Minibinder replacements against a PX domain-containing protein

Target, a PX domain-containing protein from jawed vertebrates: MFPEQQKEEFVSVWVRDPRIQKEDFWHSYIDYEICIHTNSMCFTMKTSCVRRRYREFVWLRQRLQSNALLVQLPELPSKNLFFNMNNRQHVDQRRQGLEDFLRKKGLVIIMTLDFH

Starting binder, 63 residues: PEILAALAKPPGPESIAAYLLYAFLFVPGSLEEFRAFYRRLLRAAGGGEDVEAILEEEDEDDD

This is the structural model for those sequences.
């Protein structure tokens, strides 16, 4: 067999651990733990856990769409007018939608771009 | 900020997207720092006209 297929792309990503954070004395938001284990974007397996809020996902998608015109990006969970950060079902539904967004093939395609 | 990938090669649109996604997933920081990184990528690519759109979106997207 030819060696030209030696790199198996692997992406494992989770969005978990929603927490309410203080933006300032009067304003709060929810952030989420983004945990990823992947061999994309680097030569070897890389693992990371960082926290991001919903508005950062929105900003990210908008900028990715502007720059990756040939790739159909997945949708984010909507900015629902009825979203309530104190409602565990609402928070979990958004968390799951954010996780699905990161797992979709459109994002995986971008992740497989080689920086080396 | 520790976002270092901007100078690896001249960024085209797909390279900008890859750098942004990398920073989003691996580099902790505020939205302000993330936007600053994007501006630097745009300047490197010669696309300064998008900066105005970014500022307007920040003003309206806060939940």
């Amino acid at each position: 067999m030819f060696p030209e297929q030696q790199k198996e792309e692997f992406v494992s990503v989770w969005v978990r651990d929603p927490r309410i954070q203080k933006e300032d004395f009067w304003h709060s938001y929810i952030d989420y733990e983004i945990c990823i284990h992947t061999n994309s974007m680097c030569f070897t397996m890389k693992t990371s856990c960082v926290r991001r809020r919903y508005r950062e996902f929105v900003w990210l998608r908008q900028r990715l769409q502007s720059n990756a015109l040939l790739v159909q990006l997945p949708e984010l969970p909507s900015k629902n007018l009825f979203f309530n950060m104190n409602n565990r079902q609402h928070v979990d539904q958004r968390r799951q939608g954010l996780e699905d967004f990161l797992r979709k093939k459109g994002l995986v395609i971008i992740m497989t771009l080689d920086f080396h | 900020p520790e976002i270092l990938a901007a100078l690896a090669k001249p960024p085209g649109p797909e390279s900008i997207a890859a750098y942004l996604l990398y920073a989003f997933l691996f580099v902790p920081g505020s939205l302000e720092e993330f936007r600053a990184f994007y501006r630097r990528l745009l300047r490197a690519a010669g696309g300064g006209e998008d900066v105005e759109a970014i500022l307007e979106e920040e003003d309206e997207d806060d939940d």

The site on the target includes a helical face bearing W59, L60, R63 and N67, strand residues I34, I36, S48 and R52, the loop around F43, and a hydrophobic stretch from I110 to F115. The binder's first helix lies across this site, and its second rests against target W59. All structures here are models, so every effect on binding is computed, not measured. Each design makes replacements in the working design, the best binder so far, and is compared with it.

A17G/L20I, both in the first helix, leaves predicted binding about the same. Glycine, like the alanine before it, only grazes target L64, N67 and I110, and isoleucine takes over the leucine's packing against target R63. The interface is similar, and the starting binder remains the working design.

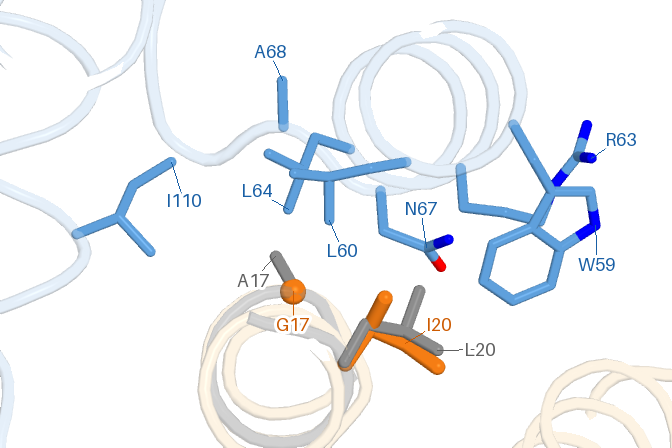
A17G and L20I near target R63, L64, N67 and I110, with old side chains in gray, new ones in orange and target residues in blue. Only one of the repeated predictions is pictured each time, with dashes for its possible hydrogen bonds; the text goes by what most predictions agree on, which may be fewer bonds.

F34L, in the second helix, is predicted to bind more tightly. The phenylalanine packs against target W59 and L60, whereas the leucine lies against W59 and R52. Nearby, binder L20 gains target W59, F24 gains target I34, and L25 gains target L102. A smaller hydrophobic side chain may let these neighbors settle further into the site. F34L enters the working design.

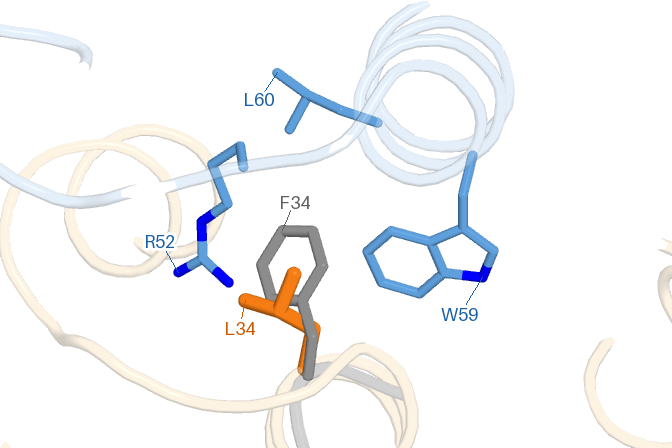
F34L with target R52, W59 and L60.

With F26L/D59L, predicted binding hardly moves. At the end of the first helix, leucine keeps the ring's contacts with target I36 and K46 but gives up T38, M41 and S48. In the third helix, the new L59 brushes target V58 and Q62, where the aspartate has no lasting contact. Either the lost packing matters little or the two replacements offset each other. Neither is kept.

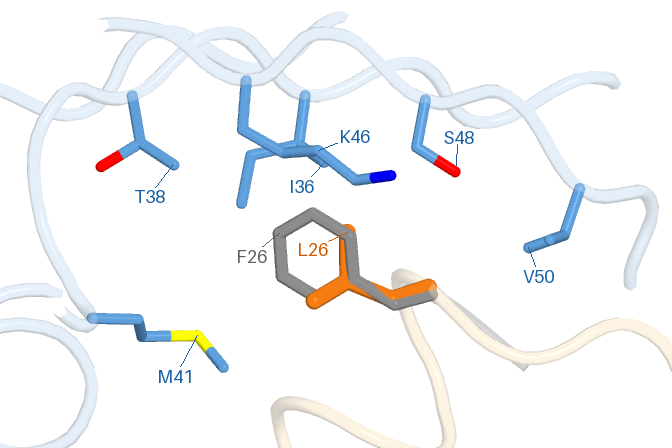
F26L with target I36, T38, M41, K46 and S48.

L7A/F24Q is predicted to bind more weakly. Binder position 7, in a loop, has no consistent target contact with either residue. F24, in the first helix, packs among target I34, R52, E56, F57 and L60. Glutamine preserves the backbone hydrogen bond to R52 but none of that packing, and the binder shifts on the target. Putting a polar amide in this largely hydrophobic pocket is the likely cause, although it is not tested alone. The pair is dropped.

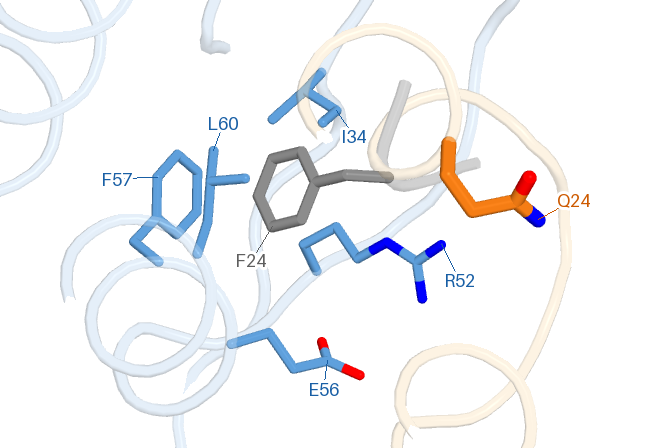
F24Q with target I34, R52, E56, F57 and L60.

For Y22Q/G47R, the prediction is tighter binding. In the first helix, the tyrosine's contacts with target M41, K46 and F115 give way to glutamine packing against target F43. In a binder loop, arginine reaches out to hydrogen-bond with target N67, a contact that glycine has no side chain to make. The new bond or a better fit beside F43 could be responsible. Both replacements are carried forward.

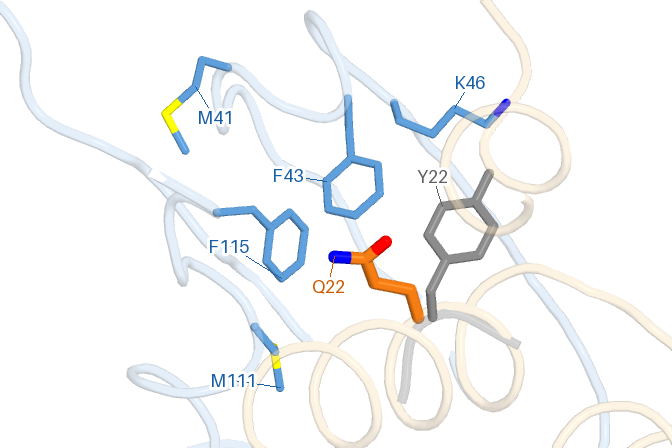
Y22Q with target M41, F43, K46, M111 and F115.

E58D, in the third helix, makes no appreciable difference to predicted binding. The shorter aspartate hydrogen-bonds to target W59, while the glutamate has no stable contact. Binder R35 also comes close to the like-charged target R55, which may cancel any benefit. The working design keeps E58.

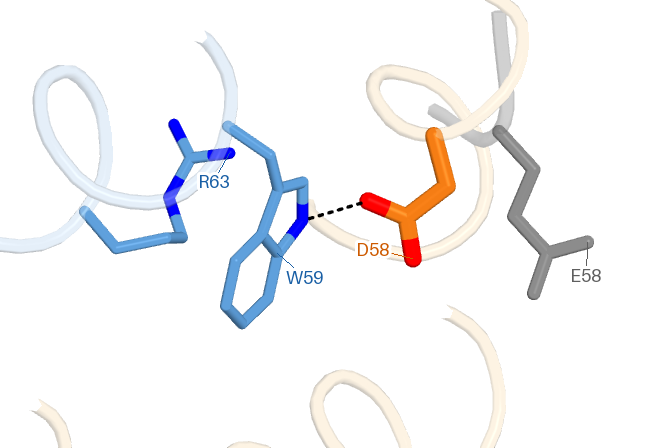
E58D with target W59 and R63.

A17R/Y19L, both in the first helix, is predicted to bind more tightly. Where alanine only skims target L64, N67, A68 and I110, arginine packs against them and hydrogen-bonds to the N67 backbone. Its long aliphatic stem and polar tip suit such a mixed surface. Leucine at 19 gives up the tyrosine's contact with target F115. The contacts point to arginine as the source of the gain, though the effects cannot be separated. The working design takes both.

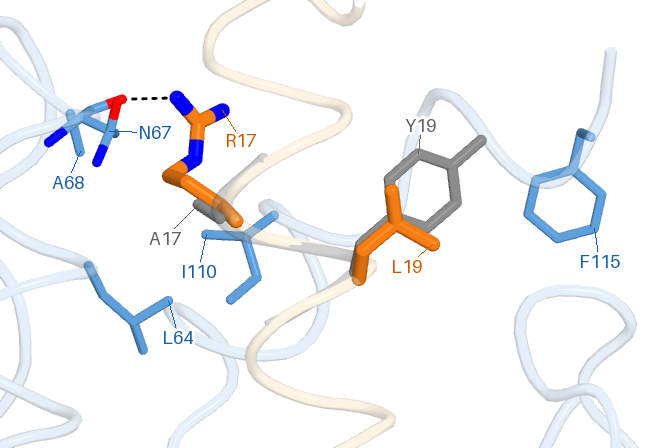
A17R and Y19L with target L64, N67, A68, I110 and F115.

F26W/L34W is predicted to bind far more weakly. W26 retains the phenylalanine's packing on target I36, F43, M45 and S48 and adds T38, while W34 meets target R52 and W59 just as leucine does. Binder L31 loses a backbone hydrogen bond to target E56, but the contacts do little to explain so large a drop. The bulky indole rings may crowd the interface, which would agree with the earlier gain from shrinking position 34. Neither is retained.

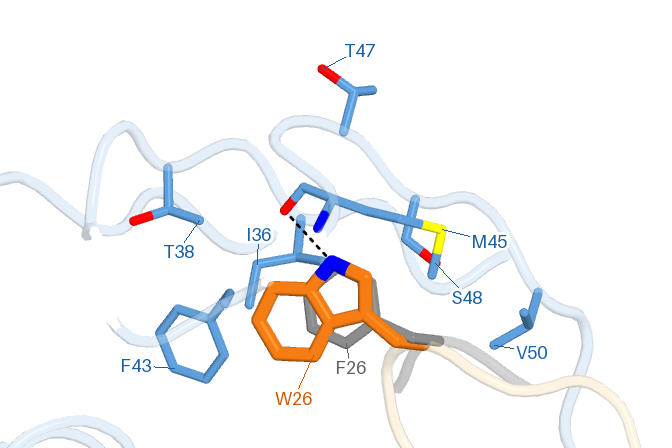
F26W with target I36, T38, F43, M45 and S48.

Much weaker binding is predicted for F26W/Y38F. The model cannot place this binder on the target with confidence, so its contacts cannot be read. In the working design, Y38 of the second helix packs against target W59 and R63 and hydrogen-bonds to N67, and phenylalanine lacks its hydroxyl. Tryptophan at 26 is common to this design and the previous one, which makes it a suspect, but the missing hydroxyl may also matter. The working design is unchanged.

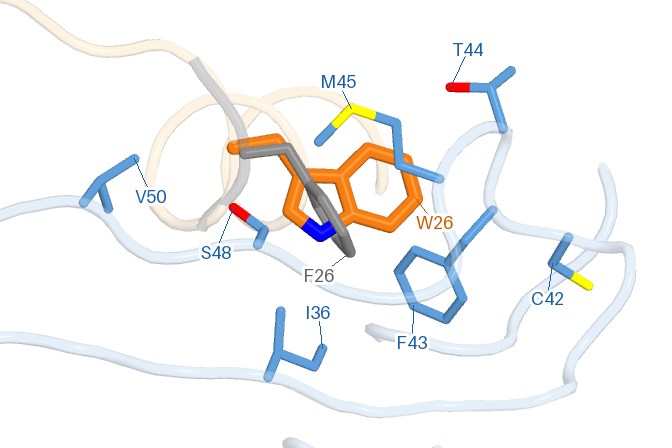
F26W with target I36, F43, M45 and S48.

E2P/S15Q is predicted to bind more tightly. Binder position 2, in the opening loop, has no persistent target contact before or after. In the first helix, serine's light touch on target L113 becomes an equally light touch by glutamine on target F115. These contacts do not account for the gain. Proline may stiffen the loop, or glutamine may favor the helix more than serine does. Both join the working design.

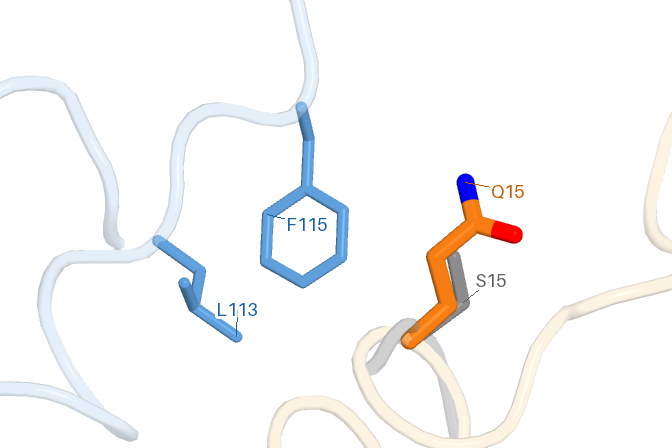
S15Q with target L113 and F115.

P13S/G29A is predicted to bind about as tightly as the working design. Serine in the first helix packs against target N67 as proline does. Alanine in the loop after that helix keeps the hydrogen bond to target R52, which comes from the binder's backbone and so needs no particular side chain. The pair is not adopted.

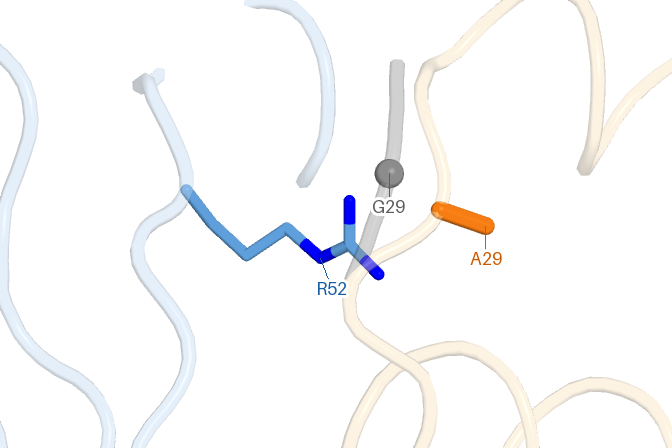
G29A with target R52.

Predicted binding stays level with F26I/E58D. Isoleucine holds on to target I36, F43 and S48 but loses the ring's contacts with M45 and T47. Binder L25 picks up packing on target F43, perhaps compensating, while losing its backbone hydrogen bond to target S48. Binder D58 again hydrogen-bonds to target W59 with no evident benefit. Both replacements are left behind.

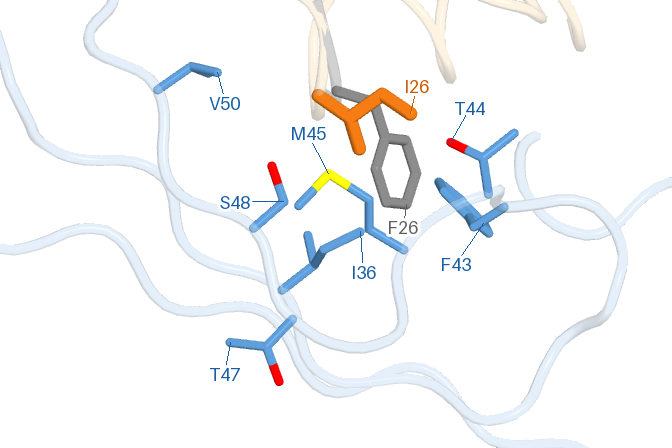
F26I with target I36, F43, M45, T47 and S48.

F26I/S30P brings no clear change in predicted binding. Here isoleucine packs only against target F43 and S48, and binder Q22 moves its hydrogen bond from the backbone of target C42 to that of M111. Proline, in the loop before the second helix, loses serine's faint contact with target R52 and E56. Position 26 appears to tolerate a smaller hydrophobic residue, but the working design keeps F26 and S30.

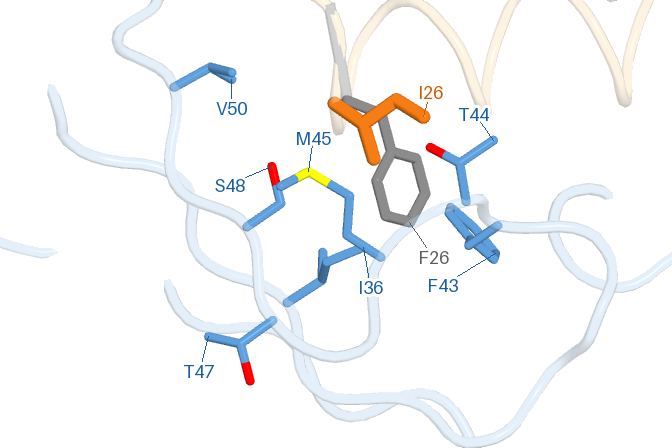
F26I with target I36, F43, M45, T47 and S48.

With P13S/E58D, the binding prediction is essentially unchanged. Binder S13 again rests on target N67. D58 makes no lasting contact this time, where glutamate grazes target W59, so the aspartate's hydrogen bond seems to be an unreliable one. Neither replacement is carried forward.

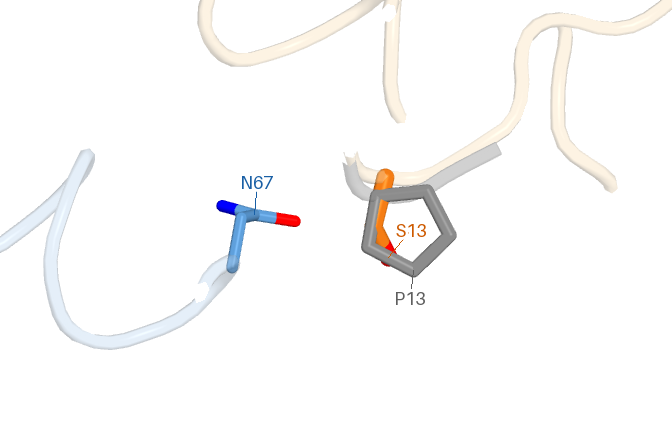
P13S with target N67.

D61E, in the third helix, has a negligible effect on predicted binding. Both acids make only glancing contact with target R55. The charge is conserved and the added length yields no salt bridge, so little change is to be expected. D61 stays.

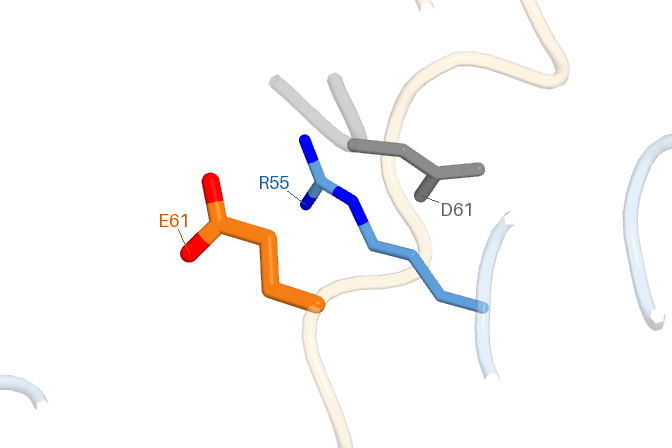
D61E with target R55, with the old binder superimposed on the new pose.

P13S/I54A leaves predicted binding much as it is. Serine once more maintains the contact with target N67. Binder I54, in the third helix, packs on target W59 and R63 in the starting complex but no longer engages the target in the working design, so trimming it probably costs the interface little. The pair is set aside.

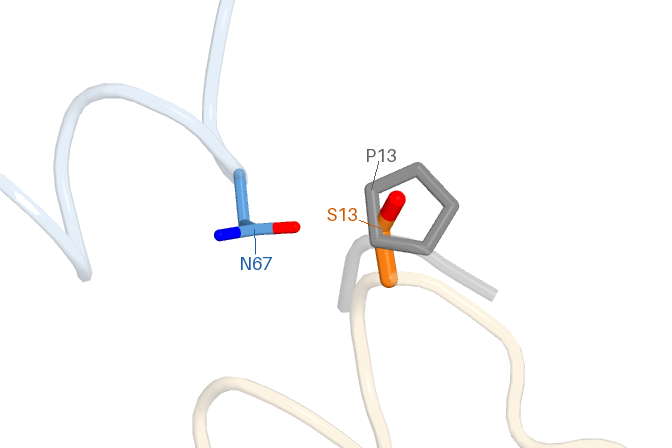
P13S with target N67.

The best design overall carries E2P/S15Q/A17R/Y19L/Y22Q/F34L/G47R. It is predicted to bind far more tightly than the starting binder, and its interface is modeled with confidence.

Final binder: PPILAALAKPPGPEQIRALLLQAFLFVPGSLEELRAFYRRLLRAAGRGEDVEAILEEEDEDDD

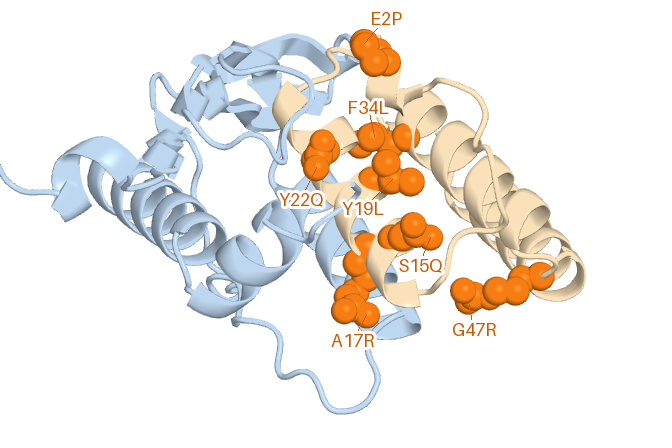
The whole final complex, with the target in pale blue, the binder in pale orange and side chains that differ from the start as orange spheres.

Against this target, the predictions favor a hydrophobic core on the binder's first helix. F24 fills the pocket among target I34, F57 and L60, and binder L20, L21 and L25 cover target L60, L102, I110 and M111. Position 26, beside target F43 and S48, accepts phenylalanine, leucine or isoleucine. The binder backbone at 24, 27 and 29 hydrogen-bonds to target R52. On the second helix, L31, L34, R35 and Y38 gather around target W59, with leucine preferred to phenylalanine at 34.

Around target N67, the predictions favor long side chains that can hydrogen-bond: binder R17, Y38 and R47. Q22 and the P2/Q15 pair also accompany predicted gains, although their individual shares are unknown. The replacements tried at binder positions 13, 54, 58 and 61 offer little. The choices to avoid, each seen only within a pair, are a polar residue at 24, tryptophan at 26 or 34, and possibly loss of the Y38 hydroxyl.